Q: The target is a toxin from Bdellovibrio. The binder, an antibody Fv, covers a face built mostly of strands, edged by loops and one helix. These are the starting sequences.

Target: MKRINADKNRKIQRERGHSIEEVVTEGVLLDVRANPKYPKQFVEIYFFKDYVWAVVTAEDPERYITMYKSRKLKKEYGL

Starting binder, heavy-chain then light-chain: VH: QVQLQQPGTDLVKPGASVKLSCKASGYTFTSYNMHWVKQRPGQGLEWIGNIHFVLGTTNQNEKFKNKATLTVDKSSSTAYMHLSSLTSEDSAVYYCAILDYLSLYWGQGTTLTVSS VL: DIVMTQSQKFMSTSVGDRVSVTCKASQNKEVTVAWYQQKPGQSPKALIYSFDSRHSGVPDRFTGSGSGTDFTLTISDVQSEDLTEYFCEQQYGTIRTFGGGTKLEIK

A model of the two together, with the target as the first chain:
Amino acid sequence: MKRINADKNRKIQRERGHSIEEVVTEGVLLDVRANPKYPKQFVEIYFFKDYVWAVVTAEDPERYITMYKSRKLKKEYGL
Amino acid sequence: QVQLQQPGTDLVKPGASVKLSCKASGYTFTSYNMHWVKQRPGQGLEWIGNIHFVLGTTNQNEKFKNKATLTVDKSSSTAYMHLSSLTSEDSAVYYCAILDYLSLYWGQGTTLTVSS
Amino acid sequence: DIVMTQSQKFMSTSVGDRVSVTCKASQNKEVTVAWYQQKPGQSPKALIYSFDSRHSGVPDRFTGSGSGTDFTLTISDVQSEDLTEYFCEQQYGTIRTFGGGTKLEIK
């Protein structure tokens, strides 16, 4: 599993109700895309608990940066 | 590690239909989309579409919407592509492929020959 | 739809040379670009993902580069096994398209 800042992960869990670890281990991976703003960052797209989640990742070092729910992506993948 | 198994060849007559298979084994949760790609001799690669093994949702190249129908059988981890109303234009190698991060990992392909 | 064009269908080179295979996108969209090698009678094998990231086990003589609409696969110190065909690929949203391919041949 990629690394994540512990304080960021706790903030995400508190504010969004789920951790990145939960989503990436228990979610259904739909796709992976380049991040439009940051070419060395990528977006892993998951379906989890009836939402579509965008999990932002990076390389060098491999890490999770953040995640968010997206109604736009949910519609795009026909969910 | 993932393995994709496709039959090596299939020979069919014009006007018939065929159902091509791709069995995945060693598959992980990192990606469940099965992609299909056509390659005619001396020509490039054409993405046909994909299907999600778990959800059954599809995305297809508009060019192939009336030619190819994608299905999956979750219990056997097998994806299928049904090609209808075959012509010589459909003679090609058909690959299945899965996403390995941001690029495709390919099966060995099925050579389909449409000949009278 | 985004068309990926590899304008050079054939390129002549020699073992030990540096060669660059080019790929041009028809639109400046935020796409993901990958590169594949295909040897005769084999399926494509991924070399590069996300413009310039090398897959594990791919020799470091393969380098991806480019931005906007212009993308390049550079092979330094060409080996005899590199004299084969290369395809670029892009993804925009859920759609994927491929370049027409470039065959490297011995000079």
């Amino acid at each position: 599993m990629k690394r994540i800042n512990a304080d960021k992960n706790r903030k995400i869990q508190r504010e969004r109700g789920h951790s990145i670890e939960e989503v990436v281990t228990e979610g259904v991976l739909l796709d992976v895309r380049a991040n439009p703003k940051y070419p060395k960052q990528f977006v892993e797209i998951y379906f989890f608990k009836d939402y579509v989640w965008a999990v932002v990742t990076a390389e060098d070092p491999e890490r999770y940066i953040t995640m968010y729910k997206s109604r736009k992506l949910k519609k795009e993948y026909g969910l | 590690q993932v393995q994709l198994q496709q039959p090596g060849t299939d020979l069919v007559k014009p006007g018939a239909s065929v159902k091509l298979s791709c069995k995945a084994s060693g598959y992980t949760f990192t990606s469940y989309n099965m992609h299909w790609v056509k390659q005619r001799p001396g020509q490039g690669l054409e993405w046909i579409g994909n299907i999600h093994f778990v959800l059954g949702t599809t995305n297809q190249n508009e060019k192939f919407k009336n030619k190819a129908t994608l299905t999956v059988d979750k219990s056997s981890s097998t994806a299928y592509m049904h090609l209808s109303s075959l012509t010589s234009e459909d003679s090609a190698v058909y690959y299945c492929a899965i996403l390995d991060y941001l690029s495709l990992y390919w099966g060995q392909g099925t050579t389909l020959t449409v000949s009278s | 739809d985004i068309v990926m064009t590899q304008s050079q269908k054939f390129m002549s080179t020699s073992v030990g040379d540096r060669v660059s295979v080019t790929c041009k996108a028809s639109q400046n969209k935020e796409v993901t670009v990958a590169w594949y090698q295909q040897k005769p009678g084999q399926s494509p094998k991924a070399l590069i993902y996300s413009f310039d990231s090398r897959h594990s086990g791919v020799p470091d003589r393969f380098t991806g580069s480019g931005s906007g609409t212009d993308f390049t696969l550079t092979i330094s110190d060409v080996q005899s096994e590199d004299l084969t065909e290369y395809f670029c690929e892009q993804q925009y949203g859920t759609i994927r398209t491929f370049g027409g391919g470039t065959k490297l041949e011995i000079k």

Residues are counted straight along each chain, not by an antibody scheme. What does that face offer a binder?

A: It has greasy side chains such as target Leu29, Val32 and Phe42, exposed strand backbone, and charges of both signs, including Lys40, Glu59 and Glu76. Every structure and outcome here is computed: a model's rating of the predicted interface sets each verdict, not a laboratory measurement. The starting design is the first baseline.

Q: The first round has four mutations: tryptophan in place of heavy-chain Tyr32 (CDR-H1), and in the light-chain arginine in place of Tyr49 (framework), tyrosine in place of Gln91 and phenylalanine in place of Thr94 (both CDR-L3). How does it fare?

A: It is predicted to be harmful, so the baseline stays. Before, light-chain Tyr49 hydrogen-bonds target Glu59 and Thr94 packs against target Tyr77. Afterwards the binder is no longer placed confidently, so new contacts can't be read. Three of the four mutations add bulk, which may crowd the site, but the round can't say which one hurts.

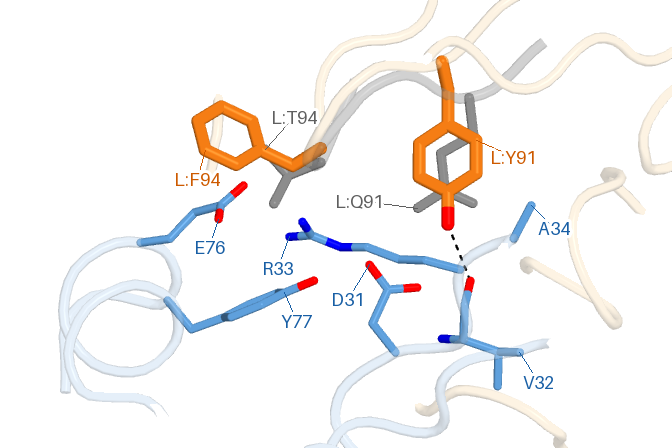
Tyrosine in place of light-chain Gln91 and phenylalanine in place of Thr94 (old side chains gray, new ones orange), with target Asp31, Val32, Arg33, Ala34, Glu76 and Tyr77 in blue. Only one of the repeated predictions is pictured each time, with dashes for its possible hydrogen bonds; the description keeps to bonds found in a majority of the models.

Q: Next, tyrosine in place of Phe29, leucine in place of Asn33 (both CDR-H1) and isoleucine in place of Leu99 (CDR-H3) in the heavy-chain, plus threonine in place of light-chain Tyr49?

A: This variant is a poorer predicted binder, and the baseline is unchanged. The side chain of heavy-chain Asn33 hydrogen-bonds the backbone of target Leu30, while Leu99 packs on target Val32. Again no reliable placement remains. Leucine's side chain cannot hydrogen-bond, which may be part of the cost, though the four mutations are not separated.

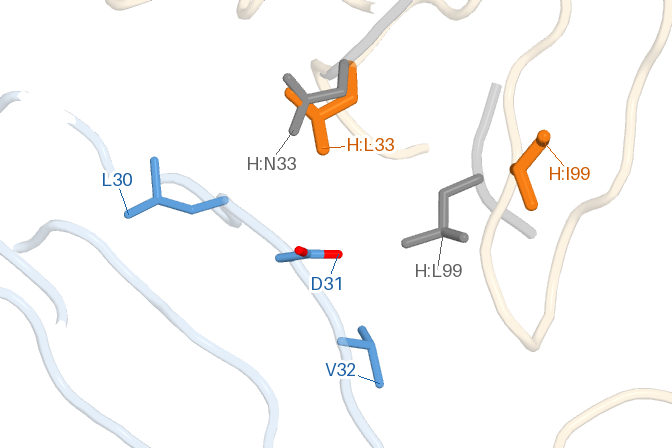
Leucine in place of heavy-chain Asn33 and isoleucine in place of Leu99, laid onto the earlier design's pose, with target Leu30, Asp31 and Val32.

Q: What about a single mutation in CDR-L2, arginine in place of light-chain Ser53?

A: It comes out ahead in the prediction and becomes the new baseline. The serine only grazes target Lys40; the arginine forms salt bridges with target Glu59 and Asp60. Light-chain Asp52 loses its own salt bridge to Lys40. The likely reason for the gain is opposite charge: a positive side chain suits this acidic pair.

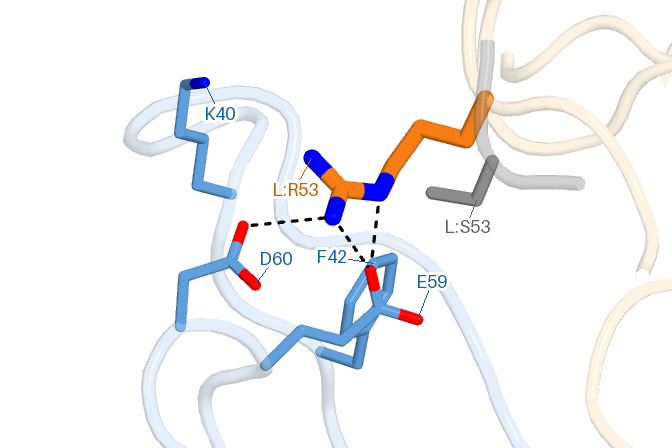
Arginine in place of light-chain Ser53, with target Lys40, Phe42, Glu59 and Asp60.

Q: Now two heavy-chain mutations: valine in place of Thr57 (CDR-H2) and threonine in place of Leu102 (CDR-H3)?

A: Together they are predicted to be harmless, with no real change, so the baseline stays. Position 57 packs on target Leu79 either way, and position 102 keeps its contacts with target Val32, Arg33 and Phe42. Heavy-chain Tyr101 does lose its contacts with target Val32 and Glu44. Threonine and valine are close in size, which may be why position 57 tolerates the swap.

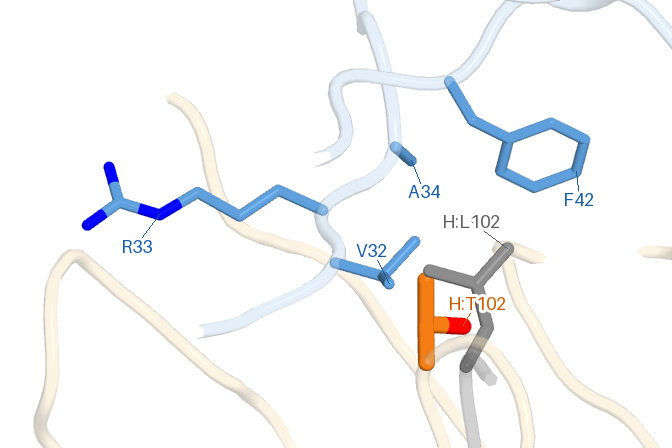
Threonine in place of heavy-chain Leu102, with target Val32, Arg33, Ala34 and Phe42.

Q: Another round puts threonine in place of heavy-chain Leu102 again, with threonine in place of Ser31 (CDR-H1), glutamine in place of Leu99, and isoleucine in place of light-chain Val31 (CDR-L1). The outcome?

A: The set is predicted to stabilize the complex, and all four mutations are carried forward. Heavy-chain Thr31 now packs on target Leu29, which the serine merely brushed. Gln99 hydrogen-bonds target Asp31, where leucine only packed. Thr102 gives up Phe42 but keeps Val32 and Arg33, and light-chain residue 31 has no steady contact before or after. Polar glutamine may suit acidic Asp31, but no single mutation can claim the gain.

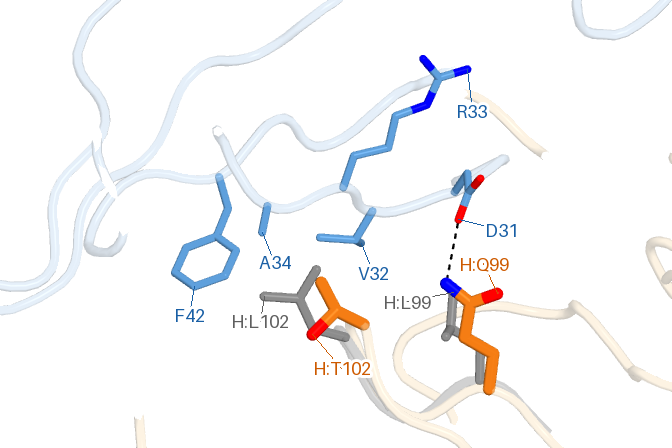
Threonine in place of heavy-chain Leu102 and glutamine in place of Leu99, with target Asp31, Val32, Arg33, Ala34 and Phe42.

Q: Two positions then revert: leucine in place of heavy-chain Gln99 and serine in place of light-chain Arg53. Valine in place of heavy-chain Thr57 and lysine in place of light-chain Tyr92 (CDR-L3) come along. Does that matter?

A: The prediction calls it neutral, and the baseline stays. Leu99 packs on target Asp31 instead of hydrogen-bonding it, and Ser53 hydrogen-bonds target Lys40 instead of bridging Glu59. Residue 92 touches nothing steadily either way. The replacement contacts may compensate, so neither Gln99 nor Arg53 looks indispensable here.

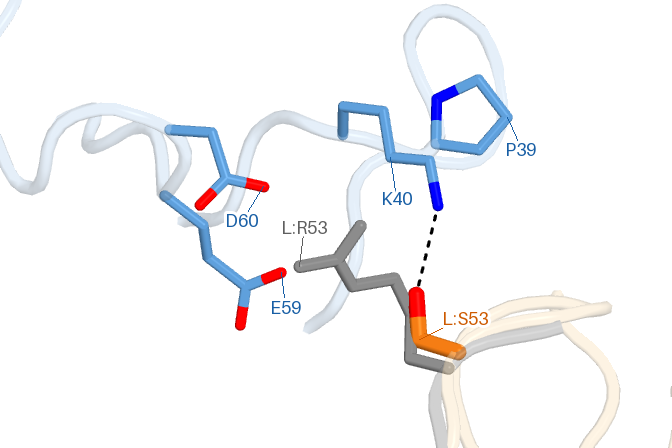
Serine in place of light-chain Arg53, with target Pro39, Lys40, Glu59 and Asp60.

Q: How about leucine in place of heavy-chain Tyr101 (CDR-H3) with tryptophan in place of light-chain Thr94?

A: The pair is predicted to destabilize the complex, and the baseline holds. Tyr101 packs on target Val32, Phe42 and Glu44 and hydrogen-bonds Glu44 and Thr57; leucine keeps only faint contact with Val32 and Glu59. Trp94 still packs on target Glu76 but loses Tyr77 and the hydrogen bond that the backbone of Thr94 made to Glu76. Leucine's lack of a hydroxyl may matter, but this round doesn't separate the two.

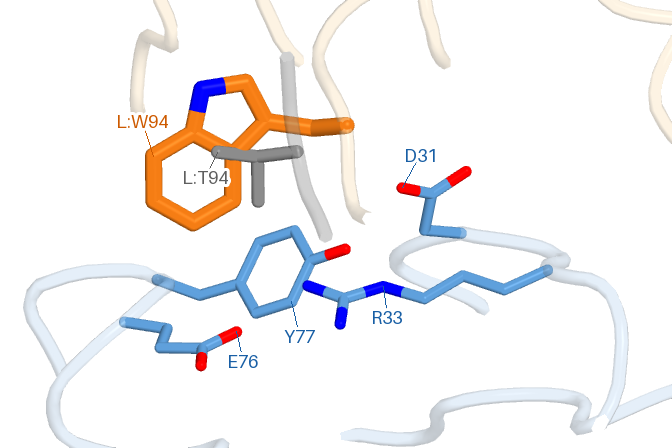
Tryptophan in place of light-chain Thr94, with target Asp31, Arg33, Glu76 and Tyr77.

Q: And phenylalanine in place of light-chain Tyr49, alone?

A: Predicted to be harmless: the result is level and the baseline stays. Tyr49 packs on target Phe42, and Phe49 has no steady contact. The two differ only by a hydroxyl, so that group is probably not essential here.

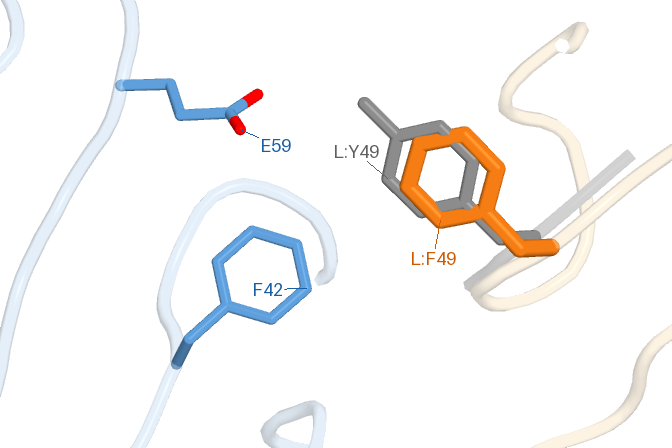
Phenylalanine in place of light-chain Tyr49, with target Phe42 and Glu59.

Q: Isoleucine in place of heavy-chain Tyr32, also alone?

A: That too is predicted to be neutral, leaving the baseline as it was. The tyrosine hardly meets target Leu29, whereas Ile32 packs on Leu29 and Asp31. Meanwhile, heavy-chain Thr31 loses Leu29 and Leu55 loses target Phe47. These greasy gains and losses may cancel.

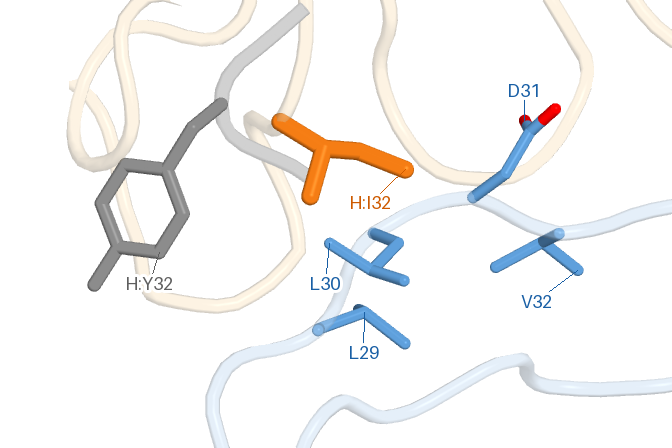
Isoleucine in place of heavy-chain Tyr32, with target Leu29, Leu30, Asp31 and Val32.

Q: Next come isoleucine in place of His52 and tyrosine in place of Asn59 in the heavy-chain (both CDR-H2), with threonine in place of Ile31 and tyrosine in place of Phe51 (CDR-L2) in the light-chain?

A: This combination comes out behind in the prediction and is not kept. The side chain of His52 hydrogen-bonds the backbone of target Leu29; isoleucine cannot, which may explain some of the loss. Tyr59 gains a hydrogen bond to the backbone of target Tyr77, light-chain Thr31 only skims Ala34, and Tyr51 trades Pro39 for Phe42. The four effects remain tangled.

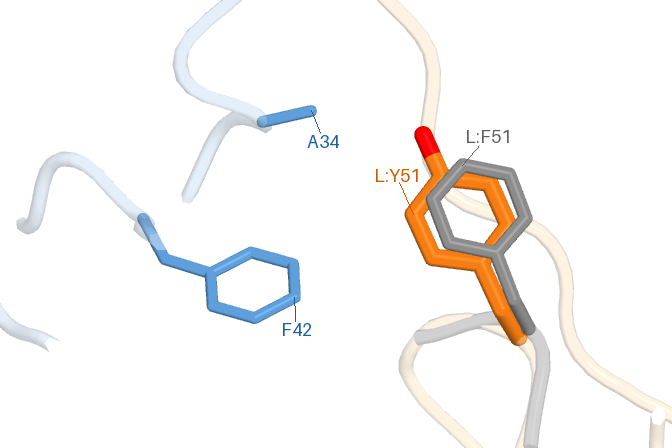
Tyrosine in place of light-chain Phe51, the old binder laid onto the new pose, with target Ala34 and Phe42.

Q: Proline in place of heavy-chain Tyr101, together with histidine in place of light-chain Phe51?

A: It is a far poorer predicted binder, so the baseline stands. Pro101 packs only on target Val32, losing Phe42 and the hydrogen bonds to Glu44 and Thr57. His51 swaps packing on Pro39 for a light touch on Pro36. Proline has neither an aromatic ring nor a hydroxyl, a plausible cause, though His51 may contribute.

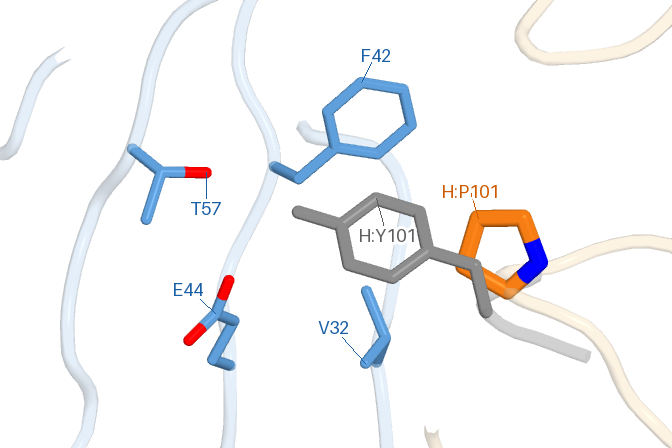
Proline in place of heavy-chain Tyr101, with target Val32, Phe42, Glu44 and Thr57.

Q: What does glutamate in place of light-chain Gly93 (CDR-L3) do?

A: It is predicted to be harmless, without improving on the baseline, which stays. Glycine lightly touches target Arg33 and Glu76; Glu93 packs on Glu76 despite the like charge. That added packing may offset the repulsion.

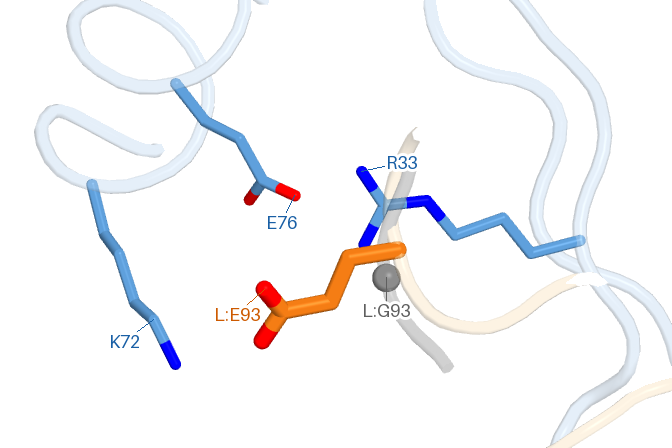
Glutamate in place of light-chain Gly93, with target Arg33, Lys72 and Glu76.

Q: Tryptophan in place of heavy-chain Leu55 (CDR-H2), with methionine in place of light-chain Glu30 (CDR-L1)?

A: The prediction is strongly harmful, and the baseline is retained. Leu55 packs on target Val28 and Phe47, and Glu30 on target Pro36, but the variant has no trustworthy placement. Tryptophan may simply be too large for leucine's spot, though the pair isn't separated.

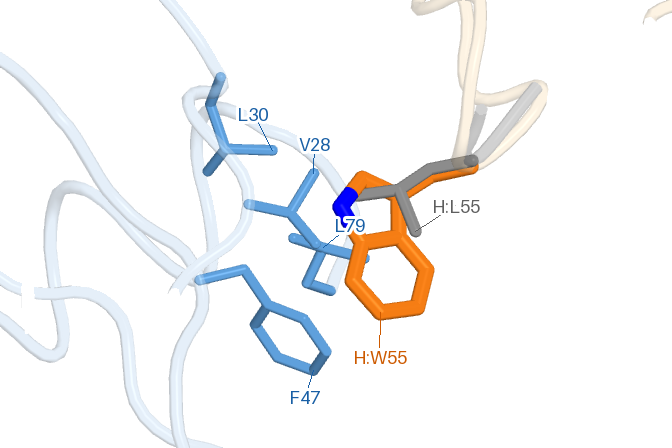
Tryptophan in place of heavy-chain Leu55, laid onto the earlier design's pose, with target Val28, Leu30, Phe47 and Leu79.

Q: Leucine in place of heavy-chain Tyr101, this time by itself?

A: On its own it is predicted to be harmful, and the baseline stays. Packing on target Phe42 and Glu44 goes, as do the hydrogen bonds to Glu44 and Thr57, leaving a weak contact with Val32. Leucine is greasy but lacks the ring and hydroxyl, which probably accounts for the loss.

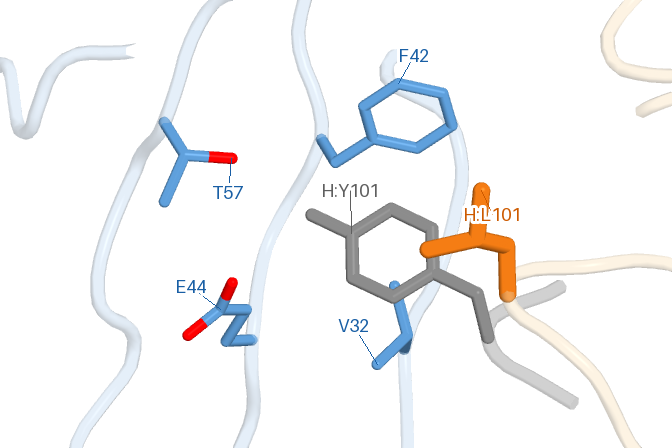
Leucine in place of heavy-chain Tyr101, with target Val32, Phe42, Glu44 and Thr57.

Q: Glutamine in place of light-chain Glu30 and aspartate in place of Gly93?

A: The pair is predicted to be neutral, so the baseline is kept. Gln30 still packs on target Pro36 and adds Tyr38 and Pro39. Asp93 forms a salt bridge with target Arg33 but sits near like-charged Glu76, so attraction and repulsion may balance.

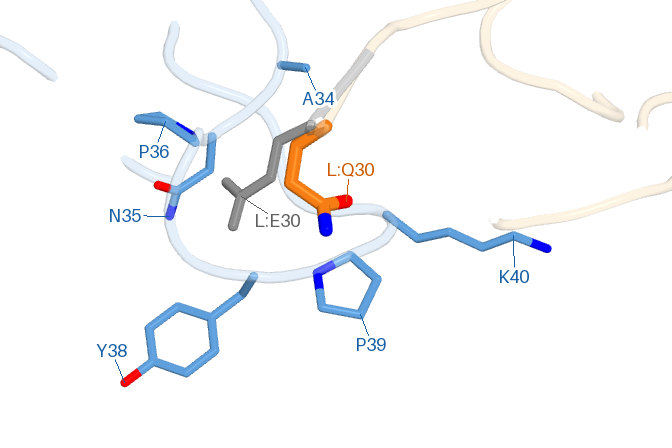
Glutamine in place of light-chain Glu30, the old binder laid onto the new pose, with target Ala34, Asn35, Pro36, Tyr38, Pro39 and Lys40.

Q: And asparagine in place of light-chain Phe51 with serine in place of Asp52, both in CDR-L2?

A: This pair is a better predicted binder and becomes the baseline. Asn51 exchanges packing on target Pro39 for a slight touch on Pro36, and Ser52 lightly meets Pro39, where Asp52 had no steady contact. Nearby, light-chain Tyr49 gains packing on Glu59 and Arg53 on Pro39. Removing a negative charge near acidic Glu59 may help, but the two mutations were not tested apart.

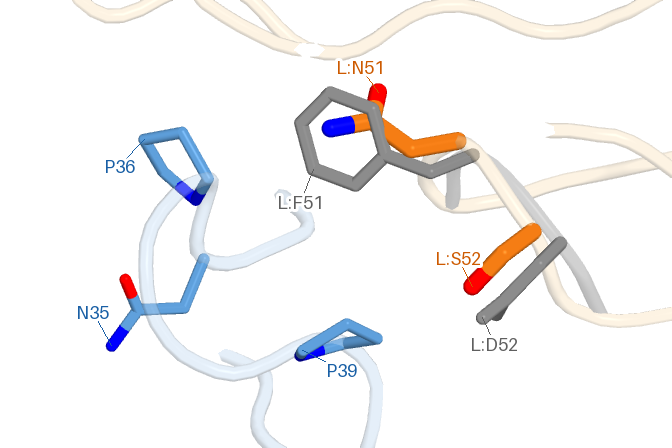
Asparagine in place of light-chain Phe51 and serine in place of Asp52, with target Asn35, Pro36 and Pro39.

Q: Which design is best overall?

A: That one, predicted to be far better than the start. It carries heavy-chain Thr31, Gln99 and Thr102, and light-chain Ile31, Asn51, Ser52 and Arg53.

Final binder, heavy-chain then light-chain: VH: QVQLQQPGTDLVKPGASVKLSCKASGYTFTTYNMHWVKQRPGQGLEWIGNIHFVLGTTNQNEKFKNKATLTVDKSSSTAYMHLSSLTSEDSAVYYCAIQDYTSLYWGQGTTLTVSS VL: DIVMTQSQKFMSTSVGDRVSVTCKASQNKEITVAWYQQKPGQSPKALIYSNSRRHSGVPDRFTGSGSGTDFTLTISDVQSEDLTEYFCEQQYGTIRTFGGGTKLEIK

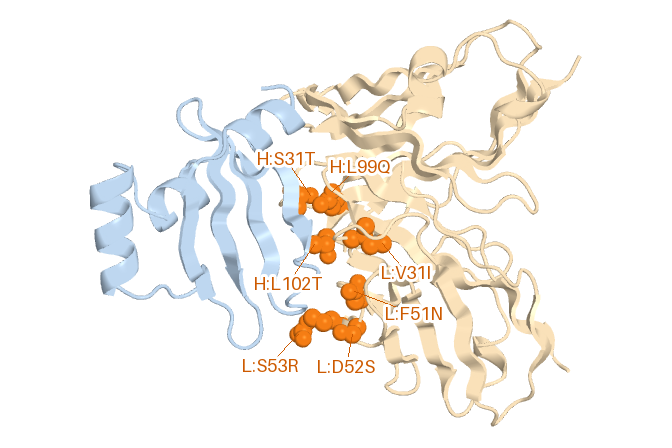
The whole final complex, target pale blue and binder pale orange, with side chains that differ from the start as orange spheres.

Q: So what does this target want from a binder?

A: The predictions favor an aromatic side chain with a hydroxyl at heavy-chain 101, set against target Val32, Phe42, Glu44 and Thr57. Leucine there loses even alone, and proline does much worse in company. They also favor a compact greasy residue at heavy-chain 55, and side chains at 33 and 52 that can hydrogen-bond the strand backbone, though the evidence at all three comes from combined mutations.

In the light-chain, a positive residue at 53 suits target Glu59 and Asp60. It helps alone, yet reverting it within a larger set costs nothing. Asparagine and serine at 51 and 52 are favored as a pair. Heavy-chain 32 accepts isoleucine, and light-chain 49 accepts phenylalanine.

What to avoid: losing the Tyr101 contacts and, more tentatively, forcing large aromatics into heavy-chain 55 or light-chain 94.